Student: The target is the small subunit of exodeoxyribonuclease 7 from Actinomycetes: MATETENATATEFPDIAEMSYEEARAELIEVVKGLENPEAPLEDTMKLWDRGEALAGHCQQILDAAQAKLEARQVG

The starting nanobody is: QLQLVESGGGLVQAGGSMRLSCAASGTISVFEMGWHRQAPGKQRELVAKIRRRRTDYDDSVKGRFTISRDNTKNTVYLQMNSLKVEDTAVYYCAAAFAFLKGLGYWGQGTQVTVSS

The predicted pose of the binder on its target:
């Protein structure tokens, strides 16, 4: 069974891979707000958590790539 | 949470047109937005929904109703043309996360009455 977050993300939420940083961040904000709803059913809360984790991972991958490009430009 | 407020309902003659609006307190582009209706003595039913650039309509309203949205105003619209007495209902705006299959947030509803 794949245990890496990125593999689970691609399997469960394939649409996230195509999001820009801005799109993923906007949805992450609303997902976090949804997690604060005390009346949400447990099943919905778990799916919100899973979605939020995948969105956050995607955002982090984009930031890491941007940081790597910035560091490469400093060579020289 | 996301708040939804409908407006634009009222009395209209059969064959006429009416436009409903739904103002949202948050970022509607994140959600699947929809209009539902409930006629007296019936269950609430989906009328139209929109996510990104995709729309879907109940067969009873195809060609007559158009859902649209303005993400910069966080507002969703339902343009209703060629209205029939059977369209008489309370119309509700709804927002849901697409991955949850359910509807997360509801407006208070606006009455549409179509007279013959």
């Amino acid at each position: 069974m794949a245990t890496e977050t990125e593999n689970a993300t691609a399997t469960e939420f394939p649409d996230i891979a195509e999001m820009s940083y801005e799109e993923a961040r906007a949805e992450l904000i609303e997902v976090v707000k949804g997690l604060e709803n005390p009346e949400a059913p447990l099943e919905d809360t778990m799916k919100l958590w899973d979605r939020g984790e995948a969105l956050a991972g995607h955002c982090q991958q984009i930031l890491d790539a941007a940081q790597a490009k910035l560091e490469a430009r400093q060579v020289g | 949470q996301l708040q939804l407020v409908e407006s634009g309902g009222g009395l209209v003659q059969a064959g006429g047109s009416m436009r409903l609006s739904c103002a949202a307190s948050g970022t509607i582009s994140v959600f699947e937005m929809g209009w539902h209706r409930q006629a007296p003595g019936k269950q609430r039913e989906l009328v139209a929904k929109i996510r990104r650039r995709r729309t879907d309509y109940d067969d009873s309203v195809k060609g007559r109703f158009t859902i649209s949205r303005d993400n910069t105003k966080n507002t969703v619209y339902l343009q209703m043309n060629s209205l029939k007495v059977e369209d008489t209902a309370v119309y509700y705006c709804a927002a849901a996360f697409a991955f949850l299959k359910g509807l997360g947030y509801w407006g208070q509803g606006t009455q549409v009455t179509v007279s013959s």

What is the site like?

Tutor: It is mostly helical, with an adjoining loop, and mixes charged and hydrophobic residues. Numbering is sequential along each chain, with no antibody scheme. The binder's CDR1 lies against target Ala26, Glu27 and Glu30, CDR2 approaches target Asp15, and CDR3 covers target Val31, Lys47 and Leu48. Both chains have an Arg51. All structures and binding effects here are computed, not measured.

Student: What does A98L do in CDR3?

Tutor: It is predicted to impair binding. Binder Ala98 has no consistent target contact, and with leucine the complex cannot be modelled reliably. There may be little room for a larger side chain.

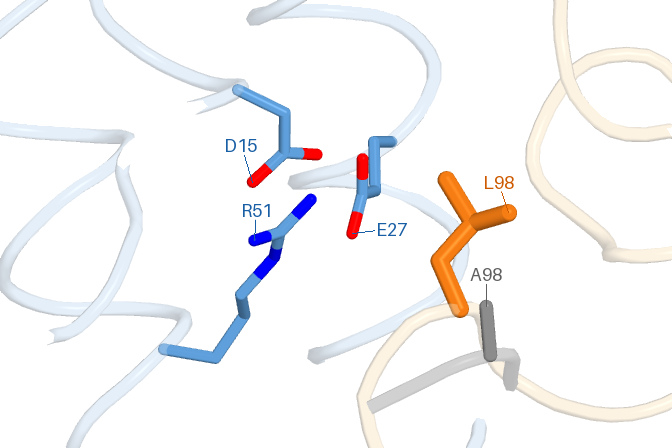
A98L is shown with the old side chain gray, the new one orange, and target Asp15, Glu27 and Arg51 blue. Each close-up shows one of several predicted models, with close polar atoms joined by dashes; the text counts only contacts that most of the models share.

Student: And F99Y, next door?

Tutor: Predicted affinity falls. Binder Phe99 rests against target Phe13, Lys47, Leu48 and Arg51, whereas the tyrosine variant has no dependable placement. In this arrangement, the added hydroxyl may be buried without a hydrogen-bond partner.

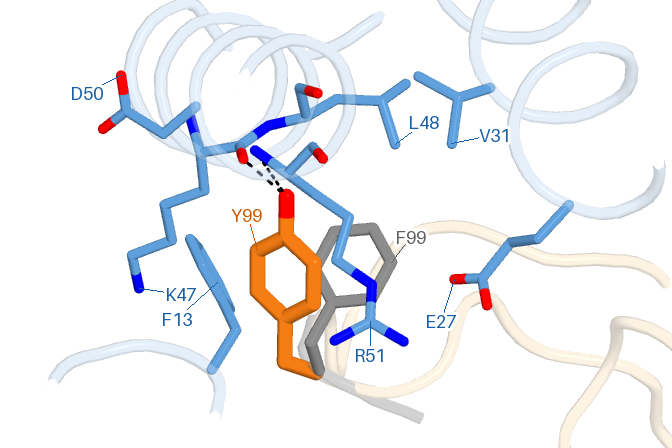
F99Y appears with target Phe13, Lys47, Leu48 and Arg51.

Student: How does F97L fare in the same loop?

Tutor: It lowers predicted affinity. Binder Phe97 covers target Glu30, Val31 and Leu48, and leucine leaves the pose uncertain. Although still hydrophobic, it probably cannot span that patch as the ring does.

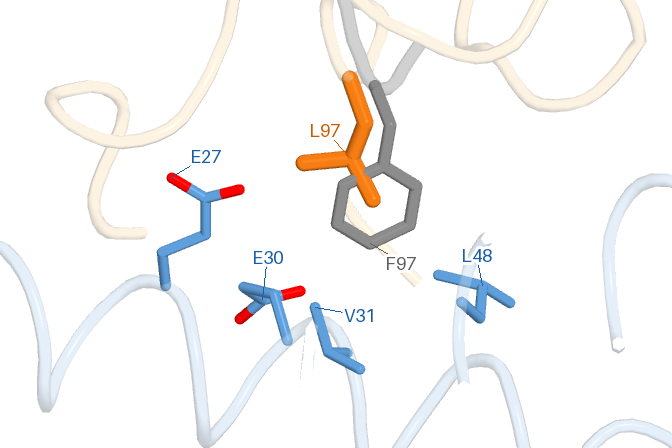
F97L appears with target Glu30, Val31 and Leu48.

Student: What about R52Y in CDR2?

Tutor: That change is predicted to impair binding. Binder Arg52 only grazes target Met19, and the variant finds no clear pose. So faint a contact explains little, though losing positive charge near an acidic surface could matter.

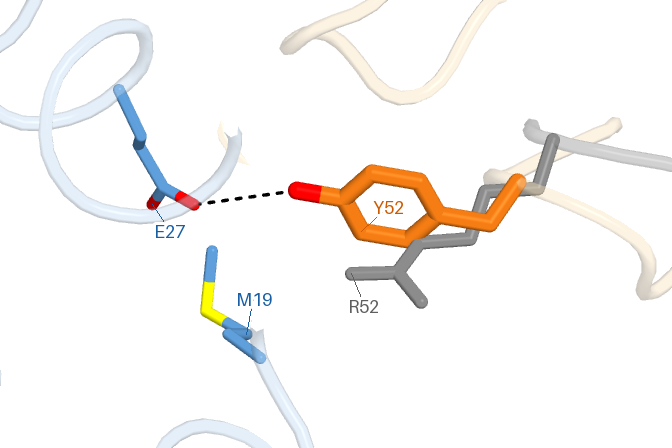
R52Y appears with target Met19 and Glu27.

Student: What happens with V30N in CDR1?

Tutor: Predicted affinity drops. Binder Val30 nestles against target Ala26, Glu27 and Glu30, while asparagine gives no trustworthy model. Glutamates have nonpolar stems beneath their charged tips, which may suit valine better than a polar amide.

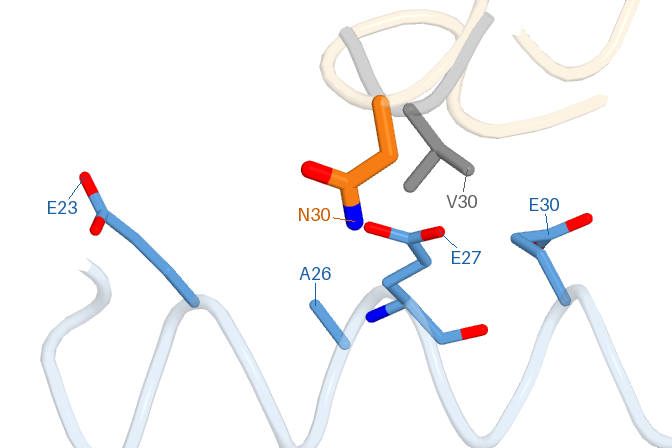
V30N appears with target Ala26, Glu27 and Glu30.

Student: And F31Y+F99Y?

Tutor: Together they are predicted to impair binding. Binder Phe31, in CDR1, leans on target Glu30, and binder Phe99 occupies the patch around target Leu48. With both hydroxyls added, placement is uncertain. F99Y is already unfavorable alone here, so the effect of F31Y is unknown.

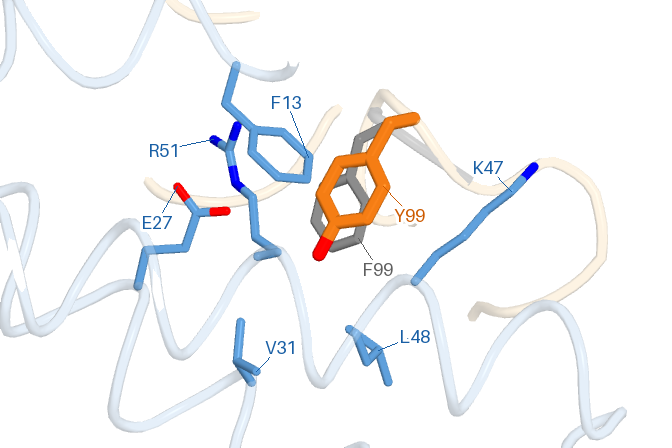
The F99Y change of this pair appears with target Phe13, Lys47, Leu48 and Arg51.

Student: What does L100D do in CDR3?

Tutor: Predicted affinity is about the same, so the starting design stays. Binder Leu100 touches target Asp44, Lys47 and Leu48. In a different pose, aspartate lies against that lysine and forms a salt bridge with it, perhaps offsetting the lost hydrophobic packing.

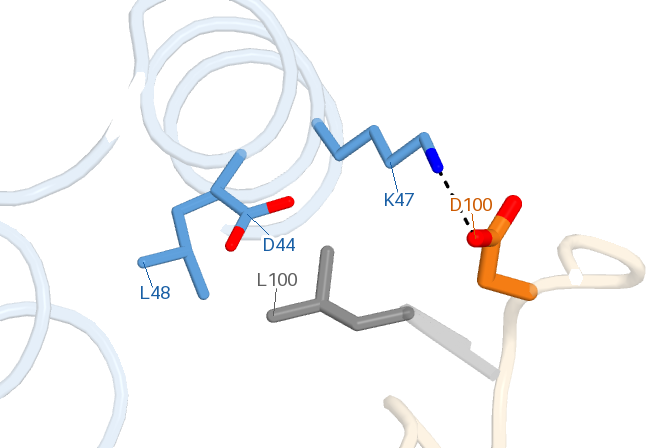
L100D appears with target Asp44, Lys47 and Leu48.

Student: How about R51H in CDR2?

Tutor: It is predicted to improve binding and becomes the best design so far. Binder Arg51 forms a salt bridge with target Asp15 but also sits near the target's positive Arg51. Histidine makes no lasting contact, which suggests that relieving repulsion outweighs losing the bridge.

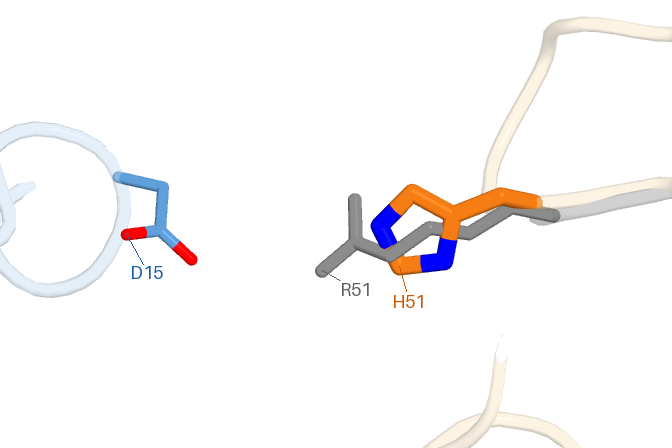
R51H appears with target Asp15.

Student: With binder His51 carried forward, what does F97R+L100E do?

Tutor: Predicted affinity falls sharply. Binder Phe97 and Leu100 both contact target Leu48, and with charges in their place no reliable pose emerges. Losing hydrophobic cover is a plausible cause, but the two changes cannot be separated.

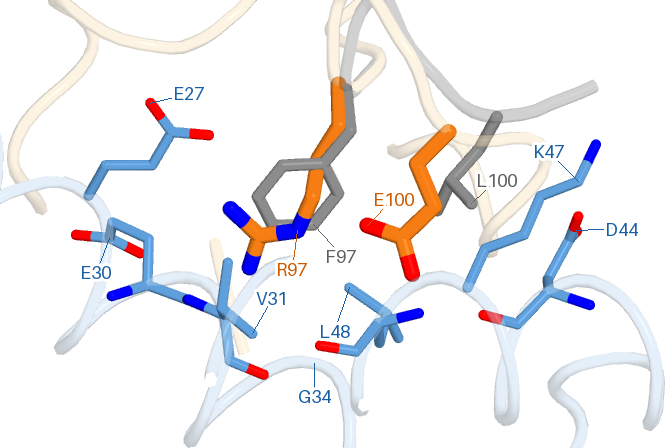
F97R+L100E is laid onto the earlier pose, with target Glu30, Val31, Lys47 and Leu48.

Student: And G26A+F31T in CDR1?

Tutor: The pair is predicted to impair binding greatly. Binder Gly26 brushes target Glu30 and binder Phe31 presses against it, but the variant cannot be placed with confidence. Losing the ring, glycine's backbone freedom, or both could be responsible.

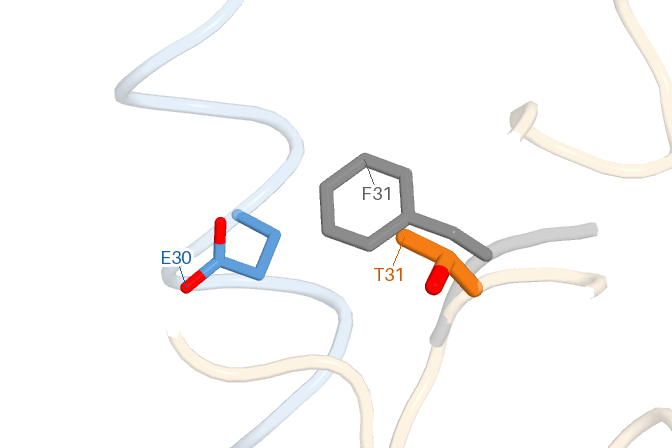
F31T appears with target Glu30.

Student: What about H51Y+F99Y?

Tutor: Predicted affinity rises substantially, making this the best design so far. Where binder His51 has no steady partner, Tyr51 lies against target Asp15 and hydrogen-bonds to it. The pose shifts, and binder position 99 moves from target Lys47, Leu48 and Arg51 to the target loop at Phe13, Pro14 and Asp15.

Elsewhere, binder Arg52 gains a salt bridge with target Glu23, and binder Ala98 gains a backbone hydrogen bond to target Arg51. Binder Leu100 trades target Asp44 for Phe13, while binder Thr27 loses its backbone hydrogen bond to target Glu30. Since F99Y is unfavorable in the starting design, the tyrosines may cooperate, and neither gets sole credit.

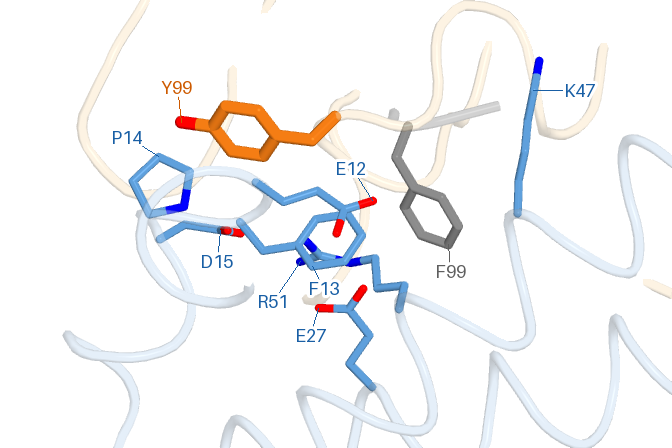
The F99Y change of this pair appears with target Phe13, Pro14, Asp15, Lys47 and Arg51.

Student: Keeping both tyrosines, what does R52H do?

Tutor: It causes a large fall in predicted affinity. The salt bridge to target Glu23 gives way to a glancing contact with target Met19. Binder Ala98 also loses its hydrogen bond, and binder Leu100 loses target Phe13, so the arginine seems to help hold the wider arrangement.

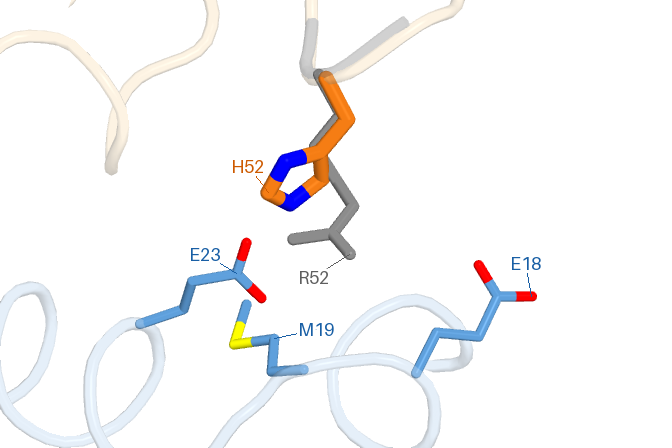
R52H appears with target Glu18, Met19 and Glu23.

Student: How does V30T+Y99I fare?

Tutor: It is predicted to impair binding severely, with no clear pose. Threonine adds polarity where binder Val30 meets target Ala26, Glu27 and Glu30, and isoleucine removes the ring lying on the target loop. Either could contribute.

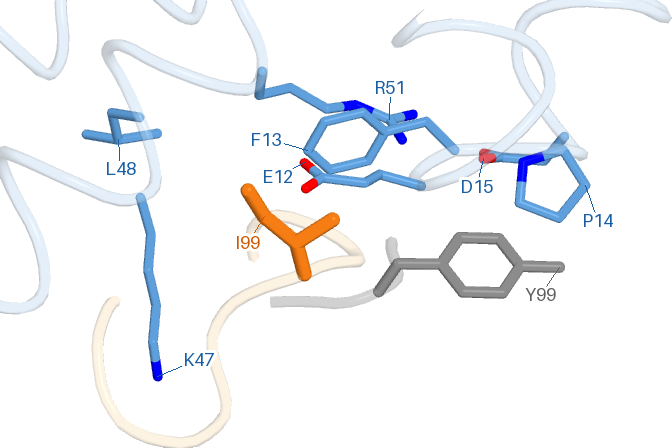
Y99I appears with target Phe13, Pro14 and Asp15.

Student: What about L100H+L103I in CDR3?

Tutor: Predicted affinity drops markedly. Binder Leu100 sits among target Phe13, Lys47, Leu48 and Arg51, and binder Leu103 rests on target Asp44, but the variant's position is uncertain. Histidine may be too polar, or isoleucine's branching may fit poorly; neither is isolated.

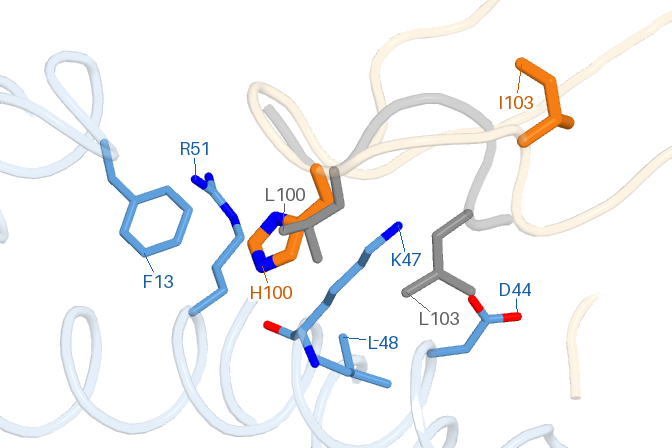
L100H+L103I is laid onto the earlier pose, with target Phe13, Asp44, Lys47, Leu48 and Arg51.

Student: And V30K+Y99I?

Tutor: Predicted affinity falls steeply, and placement is unreliable. Lysine might seem suited to the target glutamates beside binder Val30, but it replaces a compact side chain with a long, charged one. With binder Tyr99 also gone, its own effect is unresolved.

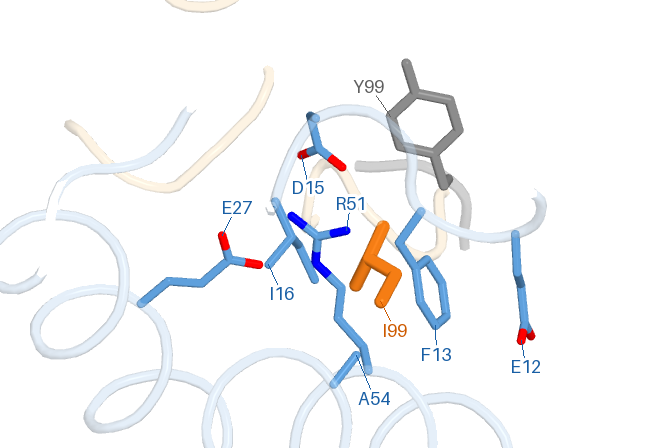
Y99I is shown with the variant laid onto the earlier pose, beside target Phe13, Asp15 and Arg51.

Student: What does Y99L do alone?

Tutor: It is predicted to impair binding greatly. Binder Tyr99 spans target Phe13, Pro14 and Asp15, whereas leucine yields no convincing complex. Hydrophobicity alone appears insufficient, perhaps because a flat ring fits better against phenylalanine and proline.

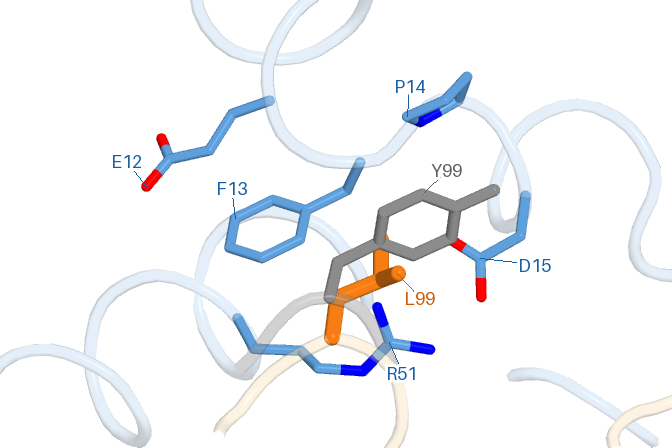
Y99L appears with target Phe13, Pro14 and Asp15.

Student: And Y99S?

Tutor: The fall in predicted affinity is large. Serine still touches target Phe13 but not Pro14 or Asp15, and binder Leu100 loses its contact with that phenylalanine. A hydroxyl on so short a side chain apparently cannot replace tyrosine's reach and surface.

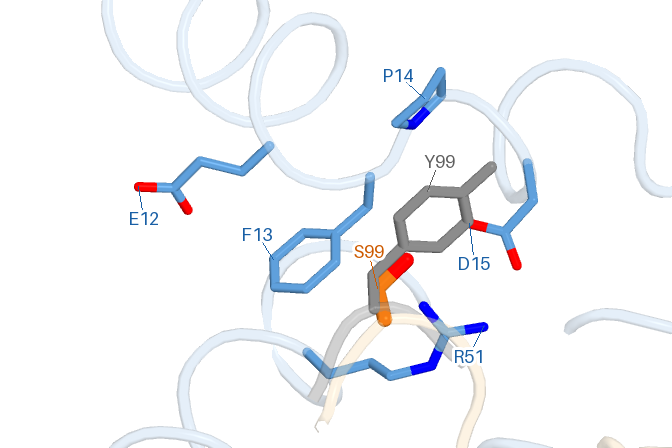
Y99S appears with target Phe13, Pro14 and Asp15.

Student: How about Y99W?

Tutor: It is predicted to impair binding, though less than leucine or serine. The pose shifts as tryptophan leaves the loop for target Lys47, Leu48 and Arg51 and hydrogen-bonds to target Glu27. Binder Thr27 and Leu100 regain target Glu30 and Asp44 respectively, but binder Tyr51 loses target Asp15, and binder Arg52 its salt bridge. Those CDR2 losses may outweigh the gains.

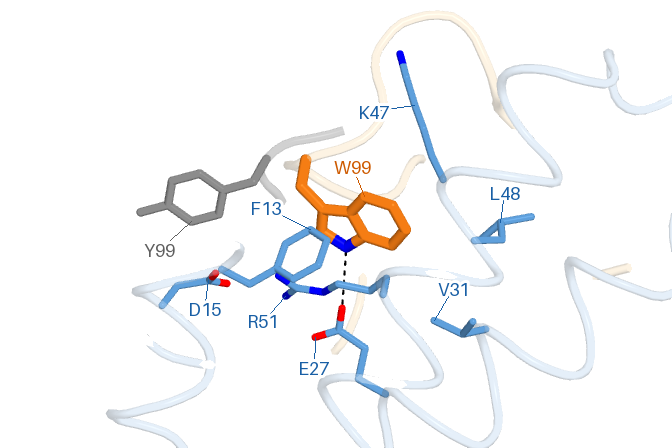
Y99W appears with target Phe13, Asp15, Glu27, Lys47, Leu48 and Arg51.

Student: What does Y51W do in CDR2?

Tutor: It lowers predicted affinity sharply. Binder Tyr51 touches and hydrogen-bonds to target Asp15, while tryptophan gives no dependable pose. The bulkier ring lacks the hydroxyl and may not fit there.

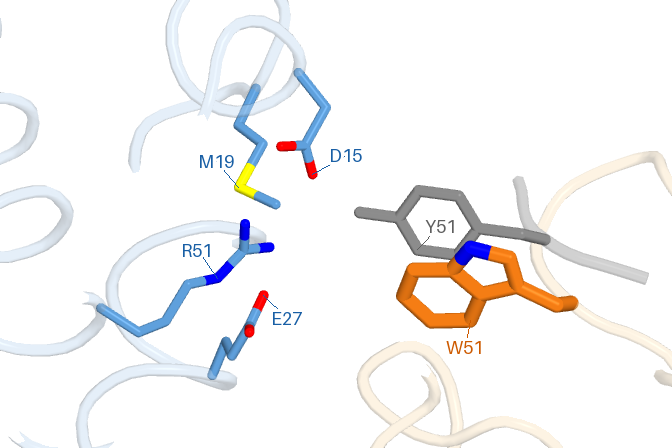
Y51W appears with target Asp15, Met19, Glu27 and Arg51.

Student: Which design is best overall?

Tutor: The one carrying R51Y+F99Y relative to the start. Its predicted affinity is far higher, and its interface is modelled with moderate confidence. Its sequence is: QLQLVESGGGLVQAGGSMRLSCAASGTISVFEMGWHRQAPGKQRELVAKIYRRRTDYDDSVKGRFTISRDNTKNTVYLQMNSLKVEDTAVYYCAAAFAYLKGLGYWGQGTQVTVSS

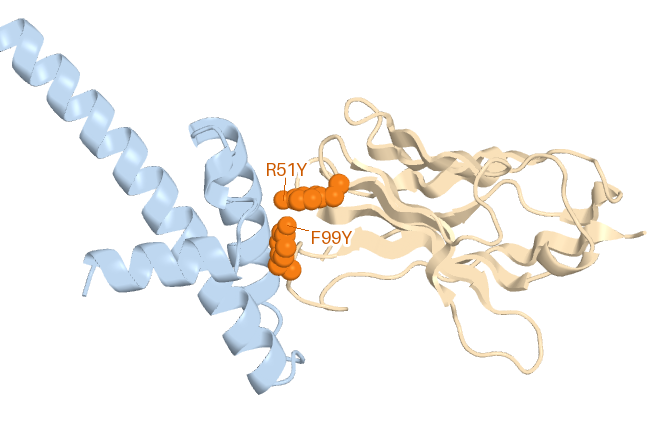
The final complex shows the target pale blue and the binder pale orange, with the R51Y+F99Y side chains as orange spheres.

Student: What does this target want from a binder?

Tutor: The predictions favor paired tyrosines at binder positions 51 and 99, one hydrogen-bonding to target Asp15 and the other lying along target Phe13, Pro14 and Asp15, with binder Arg52 reaching target Glu23. On the helices, they favor a compact, nonpolar binder Val30, an aromatic Phe97 and a small Ala98. Binder Phe31, Leu100 and Leu103 add packing, though their individual requirements are less clear, and aspartate at 100 is tolerated in the starting design.

They disfavor arginine or tryptophan at binder position 51, removing the positive charge at 52, adding bulk at 98, and losing the ring at 97 or 99. Tryptophan at 99 is also disfavored, and even tyrosine there is favored only alongside binder Tyr51 among these variants.